# Shaping a minibinder for an RNA 2',3'-cyclic phosphodiesterase

The target, an RNA 2',3'-cyclic phosphodiesterase from Planctomycetota: MKSKVRTFIAVEVDEGVRSRASKLIKQLRQSGADVTWVAPENMHLTIKFLGDVDYRDVYHVCRAVEECVATVEPFTVEIRGVGAFPSLERPRVIWLGVDLGAAEMEALNERVESALSAIGFPREGRKFHAHLTLGRVRKSGRAVEHLVAMLREYQDVEFGPTTVDQLVIFSSELLPTGPVYEPMGHAELRG

The starting binder, 65 residues long: MEFSPEVQAEIREVLREGEEAGLSPGLTLTFLMAEFLEFGKDTPAAKENVSPQSLAAFLEEWRRQ

In silico complex, binder last:
Amino acid sequence: MKSKVRTFIAVEVDEGVRSRASKLIKQLRQSGADVTWVAPENMHLTIKFLGDVDYRDVYHVCRAVEECVATVEPFTVEIRGVGAFPSLERPRVIWLGVDLGAAEMEALNERVESALSAIGFPREGRKFHAHLTLGRVRKSGRAVEHLVAMLREYQDVEFGPTTVDQLVIFSSELLPTGPVYEPMGHAELRG
Amino acid sequence: MEFSPEVQAEIREVLREGEEAGLSPGLTLTFLMAEFLEFGKDTPAAKENVSPQSLAAFLEEWRRQ
């Protein structure tokens, strides 16, 4: 039995967003750029990545998250625009932005940070930035120039709404074929 | 902190790329953590249990240079 569980807390995205993001990925593959794309079933909006958590603490993490979000009113986010880190001109990580609902996502992150800090999980010393990761560019090359041109066309495109009515506490296992995420708990926003 | 030279080099490269692009250190760290969560098998870091905690310790050490 493993003593540590790789753990993160996230919002699952609606099927409409998942479908539109998958169609974009299909188009972007035509650039020929060497990119590792996120599998549709793994698409999410991360609230907090905890890293390795002692298996004996997982229950307490789930309880703390459940309790801290129970009084939060469900809300809608709009997934909009394509960006890249460090920049669209030099893409390393490709992501989709959050427009409407970004402030609510920040507030949700702060609640989770406070609750987990109270049971011994340090705060991240950085500002929260909501996003949906699409892929990682593996190497540079001329095909990346074609990718960049395509990415610029999607800077203002809408990918649709997602209802935020629960958080999921996930385990993550890194396999040769990519990560596998398993739910360990659900925390409902009940209002 | 005891990351291998390869992992240390990768982290330094990402920090440099973010700085060159004019990004805040916080935004750079957001995407560094996304890489570790989403794409660990594509990086040397996957073998060394890079985590928010170990990364924070490394960055504290690095700032003392």
């Amino acid at each position: 039995m493993k003593s540590k569980v790789r753990t993160f807390i996230a919002v699952e995205v609606d099927e409409g967003v998942r479908s539109r993001a998958s169609k974009l990925i299909k188009q972007l593959r035509q650039s020929g750029a060497d990119v590792t794309w996120v599998a549709p079933e793994n698409m999410h909006l991360t609230i907090k990545f905890l890293g390795d958590v002692d298996y004996r603490d997982v229950y307490h993490v789930c309880r703390a998250v459940e309790e801290c979000v129970a009084t939060v009113e469900p809300f809608t986010v709009e997934i909009r625009g394509v960006g890249a880190f460090p920049s669209l001109e030099r893409p390393r990580v490709i992501w989709l932005g959050v427009d409407l609902g970004a402030a609510e996502m920040e507030a949700l992150n702060e609640r989770v940070e406070s609750a987990l800090s109270a049971i011994g999980f340090p705060r991240e010393g950085r500002k929260f930035h909501a996003h949906l990761t699409l892929g990682r560019v593996r190497k540079s090359g001329r095909a990346v120039e074609h990718l960049v041109a395509m990415l610029r066309e999607y800077q203002d495109v809408e990918f649709g709404p997602t209802t935020v009515d629960q958080l999921v506490i996930f385990s993550s296992e890194l396999l040769p074929t990519g990560p596998v995420y398993e739910p360990m708990g659900h925390a409902e926003l009940r209002g | 902190m005891e990351f291998s030279p390869e992992v240390q080099a990768e982290i330094r490269e990402v920090l440099r790329e973010g700085e060159e692009a004019g990004l805040s250190p916080g935004l750079t760290l957001t995407f560094l953590m996304a890489e570790f969560l989403e794409f660990g098998k594509d990086t040397p870091a996957a073998k060394e249990n890079v985590s928010p905690q170990s990364l924070a310790a490394f960055l504290e050490e690095w700032r003392r240079q």

The site spans several target strands and loops, mixing aromatic residues (F49, F85, W95) with arginines (R92, R126, R136) and histidines (H44, H129, H131). The binder lays its second helix across this surface, with its first helix near the target's F85 and R92 and its third near F49.

Every structure here, and every rise, fall or tie in affinity, is computed rather than measured. Each design is compared with its parent, the best design so far. Substituted positions belong to the binder, and their contact partners to the target.

## Design 1: G26D + F39L

At the start of helix 2, G26 grazes R126. At the far end, F39 rests against T36, V38, T133, G135 and R136.

Predicted affinity increases sharply, making this the parent. D26 lies against R126 and K127 and hydrogen-bonds to the K127 backbone, while L39 keeps T133, G135 and R136. An acid plausibly suits that basic loop, and leucine may fit more easily than a ring, but their contributions cannot be separated.

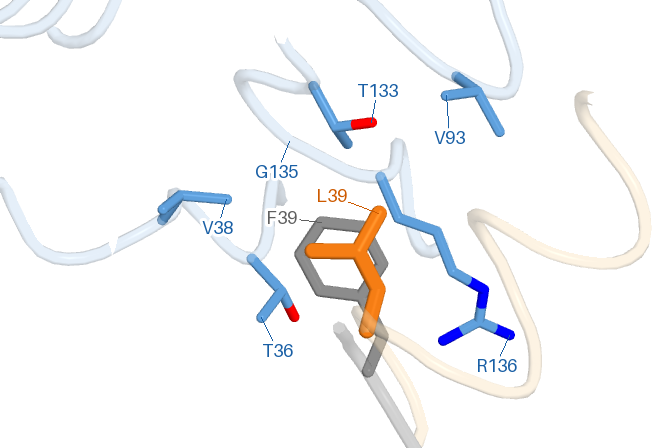
F39L near target T36, V38, T133, G135 and R136, with the old side chain gray, the new one orange and target residues blue. Only one of the repeated predictions is pictured each time, with dashes for its possible hydrogen bonds; a bond that most other predictions lack is treated as absent in the text.

## Design 2: T28Q + E38L + P52L

T28 touches F85, and E38 hydrogen-bonds to T46 and T133 beside F49. In helix 3, P52 sits against F49, L50 and G51.

Predicted affinity is far lower, and the binder cannot be placed reliably. Leucine cannot make the side-chain hydrogen bonds of E38, which is one possible cause among the three changes.

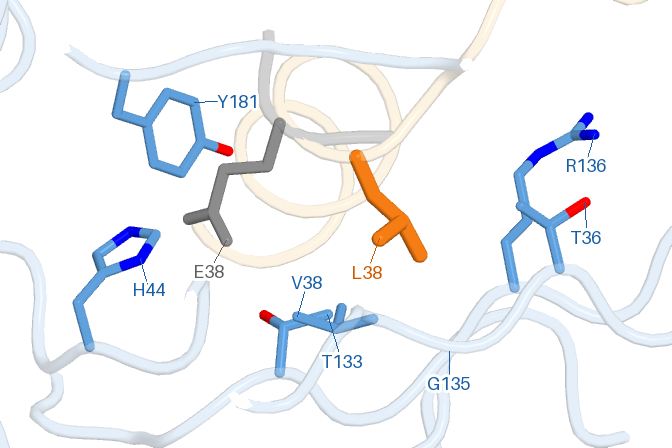
E38L with target H44, T133, R136 and Y181.

## Design 3: A21G + L37F

A21, in helix 1, brushes P86, while L37 leans on F49.

The pair brings a large decrease in predicted affinity. F37 keeps F49 and reaches R6, but G21 has no lasting contact. Glycine may weaken the helix, or the larger ring may fit poorly.

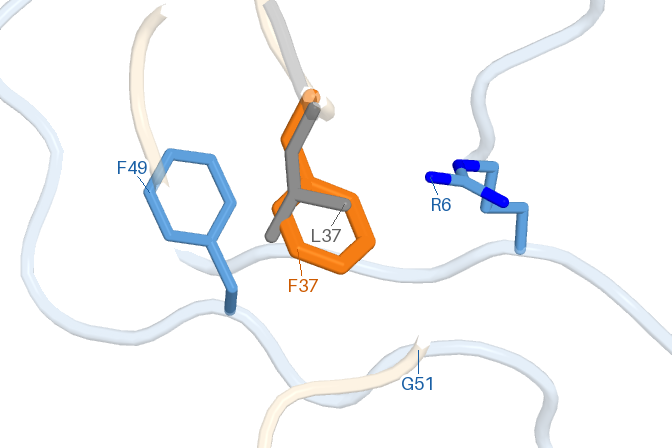
L37F beside target R6, F49 and G51.

## Design 4: L29F + F31M

L29 lies along R126. F31 nestles among F85, V93, W95 and H131.

Predicted affinity is essentially unchanged, so the parent stays. M31 keeps the same partners, suggesting that a flexible hydrophobic chain can stand in for the ring. F29 adds E124, perhaps offset by the binder's T30 and M33 losing their contacts with that loop.

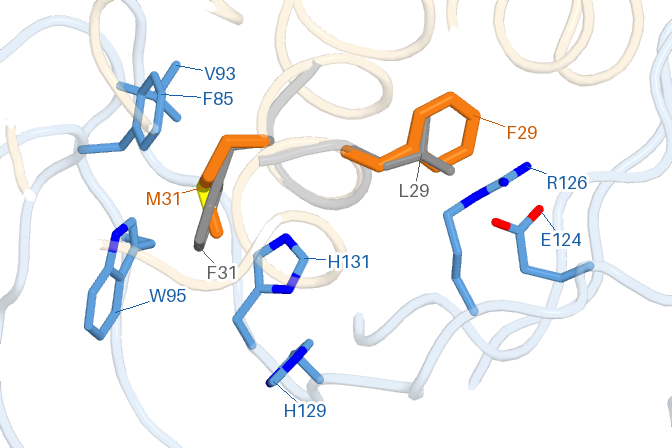
F31M and L29F with target F85, V93, W95, E124 and R126.

## Design 5: E35D + E38L + P52N

E35 forms salt bridges with R92 and R136. E38 hydrogen-bonds to T46 and T133, and P52 meets F49, L50 and G51.

Predicted affinity decreases steeply, with no dependable binding geometry. As in design 2, E38 and P52 are replaced together, so suspicion falls on both, though the shorter acid at 35 could also contribute.

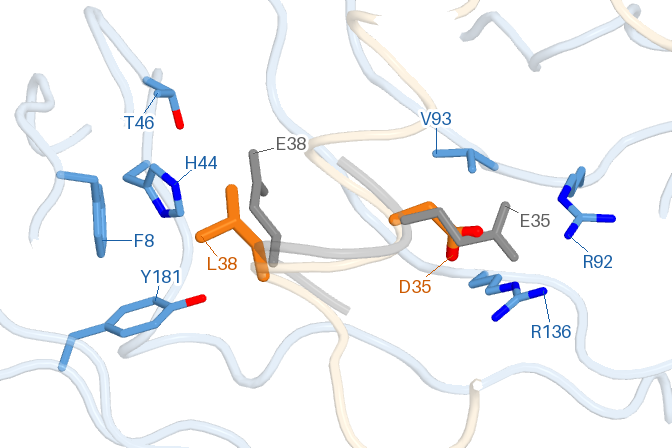
E38L and E35D among target H44, T46, R92, R136 and Y181.

## Design 6: V14E + F31V + F36L

V14 contacts F85 and R92, F31 occupies the patch around W95, and F36 has no consistent partner.

Here predicted affinity is much lower, and the binder's position is uncertain. Valine may be too short to reach where phenylalanine and methionine do, and E14 would bring a charge toward the F85 ring.

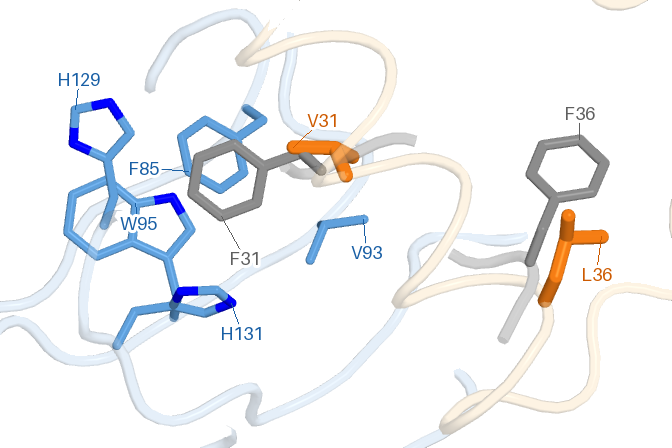
F31V and F36L, shown with target F85, V93, W95 and H131.

## Design 7: L29Y + L39Y + G40Q

L29 touches R126, and L39 sits against T133, G135 and R136. Just past helix 2, G40 skims L174.

Predicted affinity decreases greatly. Y29 adds E124 and Q40 settles against L174, but Y39 trades T133 and G135 for T36. Since a similar ring at 29 was tolerated in design 4, a poor fit at 39 or the loss of glycine's flexibility seems more likely.

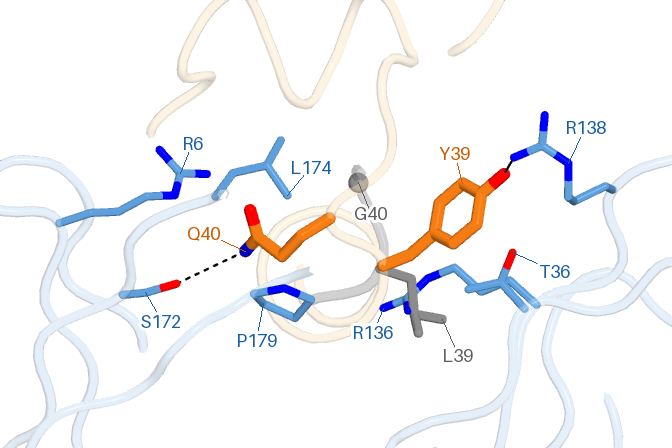
L39Y and G40Q near target T36, R136 and L174.

## Design 8: E17M + F31M

E17 touches P86 and forms a salt bridge with R92. F31 contacts F85, V93, W95 and H131.

Predicted affinity is lower. M31 again keeps its partners, while M17 touches P86 and R92 without pairing charges. The lost salt bridge is the likelier cause, although L29F could have masked a cost of F31M in design 4.

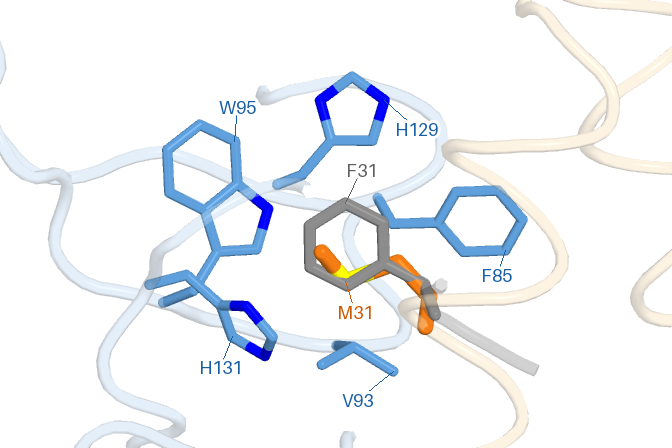
F31M against target F85, V93, W95, H129 and H131.

## Design 9: F31N + M33F + D42V

F31 sits in the W95 patch, M33 spans F49, E124 and R126, and the loop residue D42 pairs with R138.

A large decrease in predicted affinity follows, and no trustworthy complex emerges. A small polar residue probably suits the greasy patch poorly, but stiffening position 33 and removing a salt bridge could matter too.

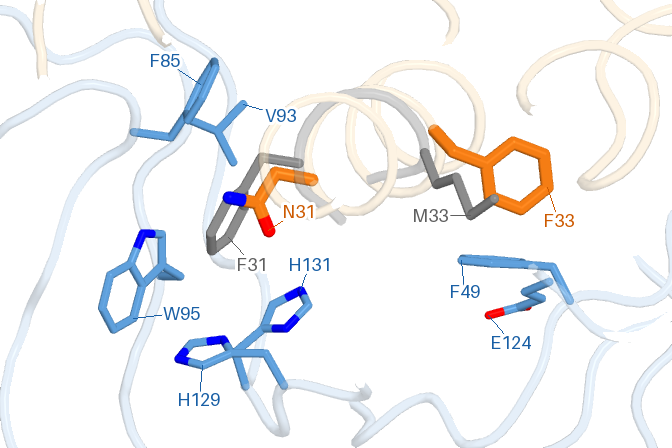
F31N and M33F, laid onto the parent's pose, with target F49, F85, W95 and E124.

## Design 10: E6A + K41A + N49D

E6, in helix 1, makes no regular contact. Between helices 2 and 3, K41 touches T36 and G178, and N49 lightly meets the target's R6 and D52.

Predicted affinity increases, and this design becomes the parent. A41 tucks against L174 and G178, and the backbone of the binder's L39 gains a hydrogen bond to R136. A6 stays off the interface, while D49 sits near the like-charged target D52, hardly an obvious benefit. Trimming the lysine may let the loop settle closer, though that change is not tested alone.

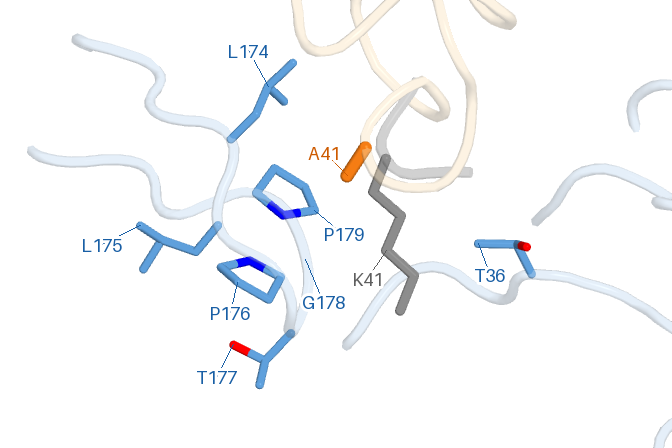
K41A beside target T36, L174, G178 and P179.

## Design 11: G18L + L29W

G18, in helix 1, only just reaches F85. L29 rests on R126.

This time predicted affinity is far lower. W29 keeps R126 and hydrogen-bonds to E124, and L18 meets P86. However, the binder's V14 loses F85 and R92, and its E17 loses P86, suggesting that bulk at 18 pushes helix 1 out of place.

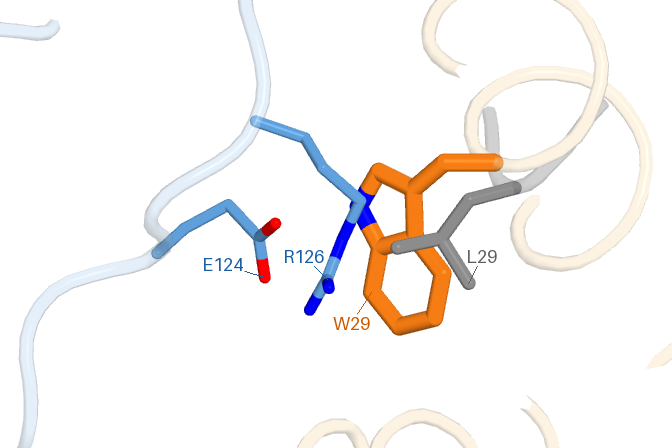
L29W with target E124 and R126.

## Design 12: L29E + T43W

L29 contacts R126, and the loop residue T43 grazes R136.

Predicted affinity decreases. E29 forms a salt bridge with R126 and W43 lies against R136, but the binder loses its hydrogen bonds from T30 to R126 and from L39 to R136. The new side chains may simply compete with existing partners for these arginines.

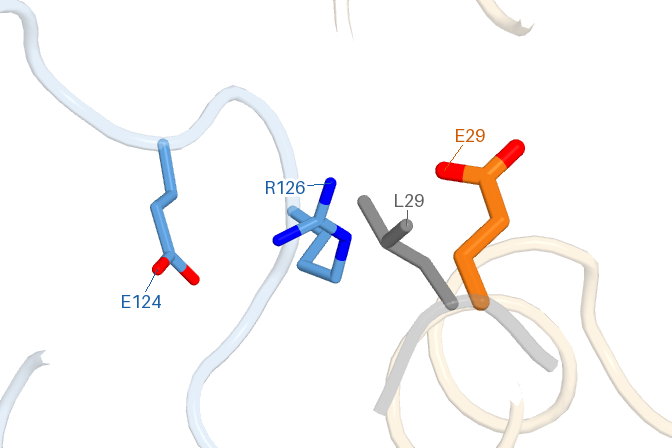
L29E next to target E124 and R126.

## Design 13: A21I + P52I

A21 sits against P86, and P52 covers F49, L50 and G51.

The result is a much lower predicted affinity. I21 adds S87, but I52 keeps only L50. The binder's E17 also loses its salt bridge to R92, and E38 its hydrogen bond to H44. Bulkier side chains at these edges may shift the whole binder.

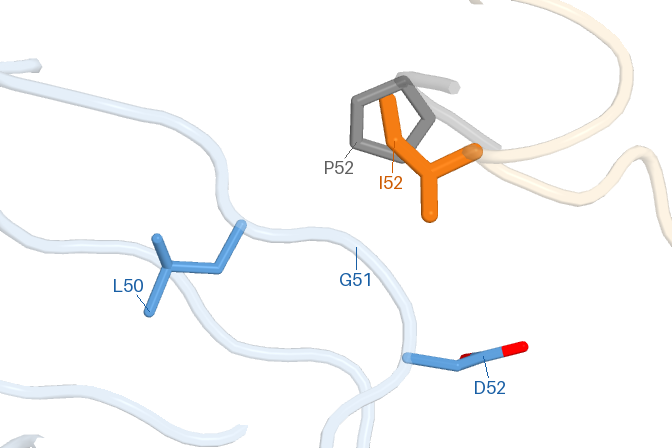
P52I with target L50, G51 and D52, the parent laid onto the new pose.

## Design 14: M1S + E35M + F36Y

M1 has no stable contact. E35 touches R92 and R136, forming a salt bridge with R92, and F36 brushes R6.

Predicted affinity is higher, giving a new parent. M35 lies against V93 and R136, and its backbone hydrogen-bonds to R136. Y36 only skims R6, R136 and L174, and S1 remains free. Methionine's nonpolar contact may outweigh the lost salt bridge, especially as the binder's E10 now pairs with R136, but the three substitutions share the credit.

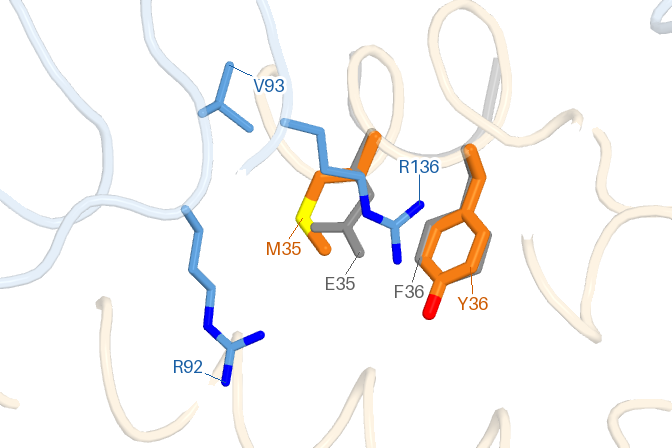
E35M and F36Y, shown with target R92, V93 and R136.

## Design 15: M33K + M35K + L37Q

M33 touches F49, E124 and R126, M35 touches V93 and R136, and L37 rests on F49.

Predicted affinity decreases heavily, leaving no reliable placement. Hydrophobic side chains give way to polar ones along helix 2, and both lysines would face arginines, so poorer packing and charge repulsion are both plausible.

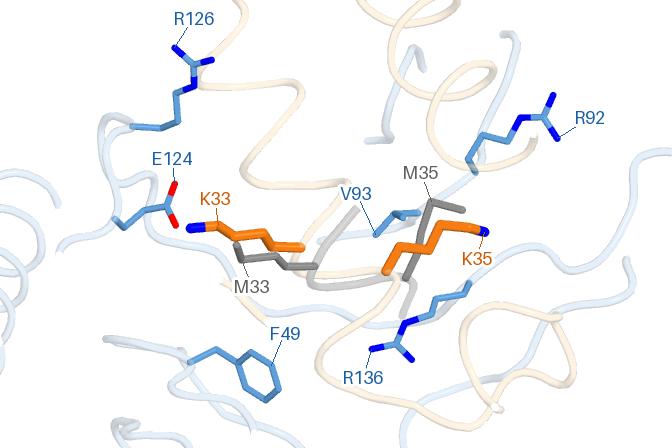
M35K and M33K near target F49, R92, V93, R126 and R136.

## Design 16: M33Q + L39D

M33 reaches from F49 to E124 and R126. L39 fits against V38, T133, G135 and R136.

Predicted affinity is far lower. Q33 retains only E124, through a hydrogen bond, and D39 makes glancing contact with R136, P179 and Y181. Both positions appear to need nonpolar bulk, even with an arginine nearby.

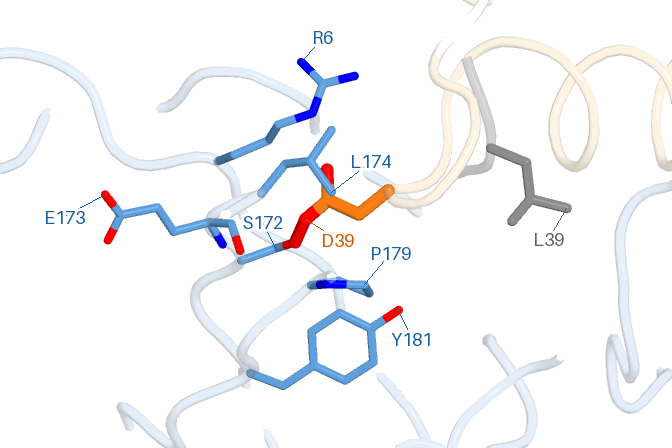
L39D with target R6, L174, P179 and Y181, the parent laid onto the new pose.

## Design 17: L27K + M33T + E38H

L27 contacts K127 and H129, and M33 contacts F49, E124 and R126. E38 hydrogen-bonds to H44 and T133 beside F49.

Together they cause a large decrease in predicted affinity. K27 keeps only H129, and T33 hardly reaches F49 or R126. H38 touches F8 and F49 and hydrogen-bonds to T46 and Y181 instead. Those new bonds apparently cannot make up for what is lost along helix 2.

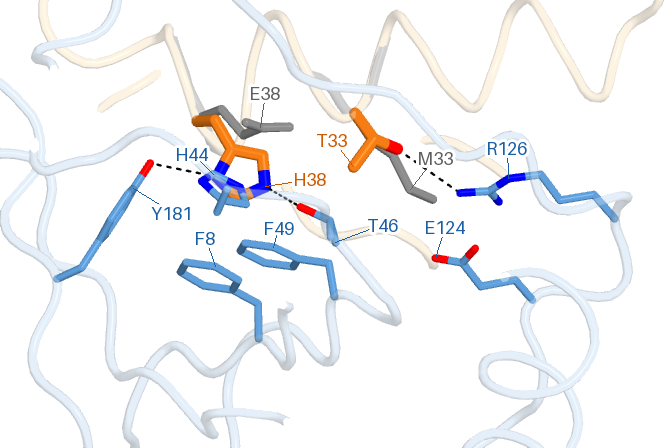
E38H and M33T among target H44, T46, F49, R126 and Y181.

## Design 18: E10F + L29V + L37K

E10 forms a salt bridge with R136, L29 touches R126, and L37 touches F49.

Predicted affinity decreases markedly. F10 merely brushes R92, while V29 keeps R126. K37 reaches in among F8, T46 and F49 and hydrogen-bonds to H44 and T46. Burying its charge may cost more than those bonds return, on top of the lost salt bridge.

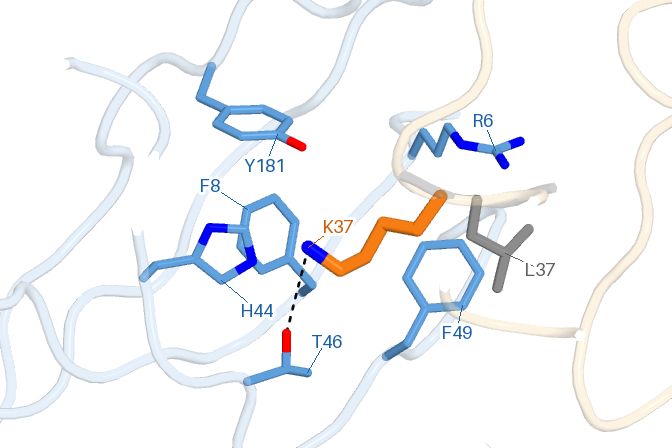
L37K with target F8, H44, T46 and F49.

## What this target wants

Design 14 is the best overall, with a confidently modelled interface and a predicted affinity far higher than at the start. It carries M1S + E6A + G26D + E35M + F36Y + F39L + K41A + N49D.

Its sequence: SEFSPAVQAEIREVLREGEEAGLSPDLTLTFLMAMYLELGADTPAAKEDVSPQSLAAFLEEWRRQ

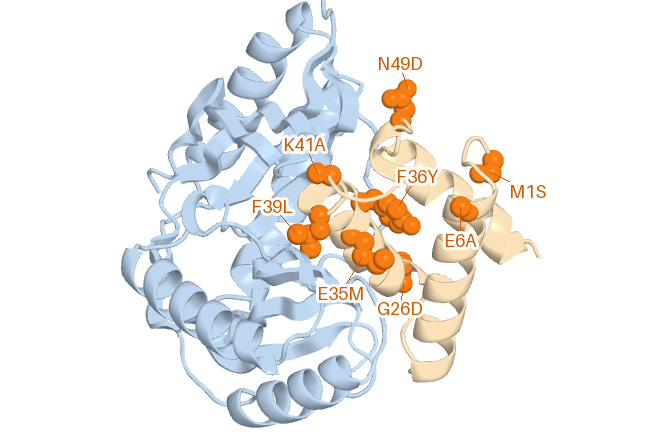
The final complex, with the target pale blue, the binder pale orange and side chains that differ from the start as orange spheres.

Substitutions always came in groups, so preferences at single positions are inferences. The predictions favor a largely hydrophobic helix 2: phenylalanine, or perhaps methionine, at 31 against the target's F85, V93 and W95; methionine at 33 and leucine at 37 against F49; methionine at 35 against V93 and R136; and leucine at 39 against T133 and G135.

Around that core, they favor acids on the binder: E38 hydrogen-bonding to H44 and T133, D26 at the R126–K127 loop, E17 facing R92, E10 facing R136 and D42 facing R138. At the edges, the best design has compact residues, namely G18, A21, A41 and P52.

The predictions argue against lysines along helix 2, short or polar replacements for its hydrophobic residues, and extra bulk where helix 1 meets the target's F85 and P86. A new hydrogen bond or salt bridge is not enough by itself, as several designs gain one while giving up existing contacts and still have lower predicted affinity.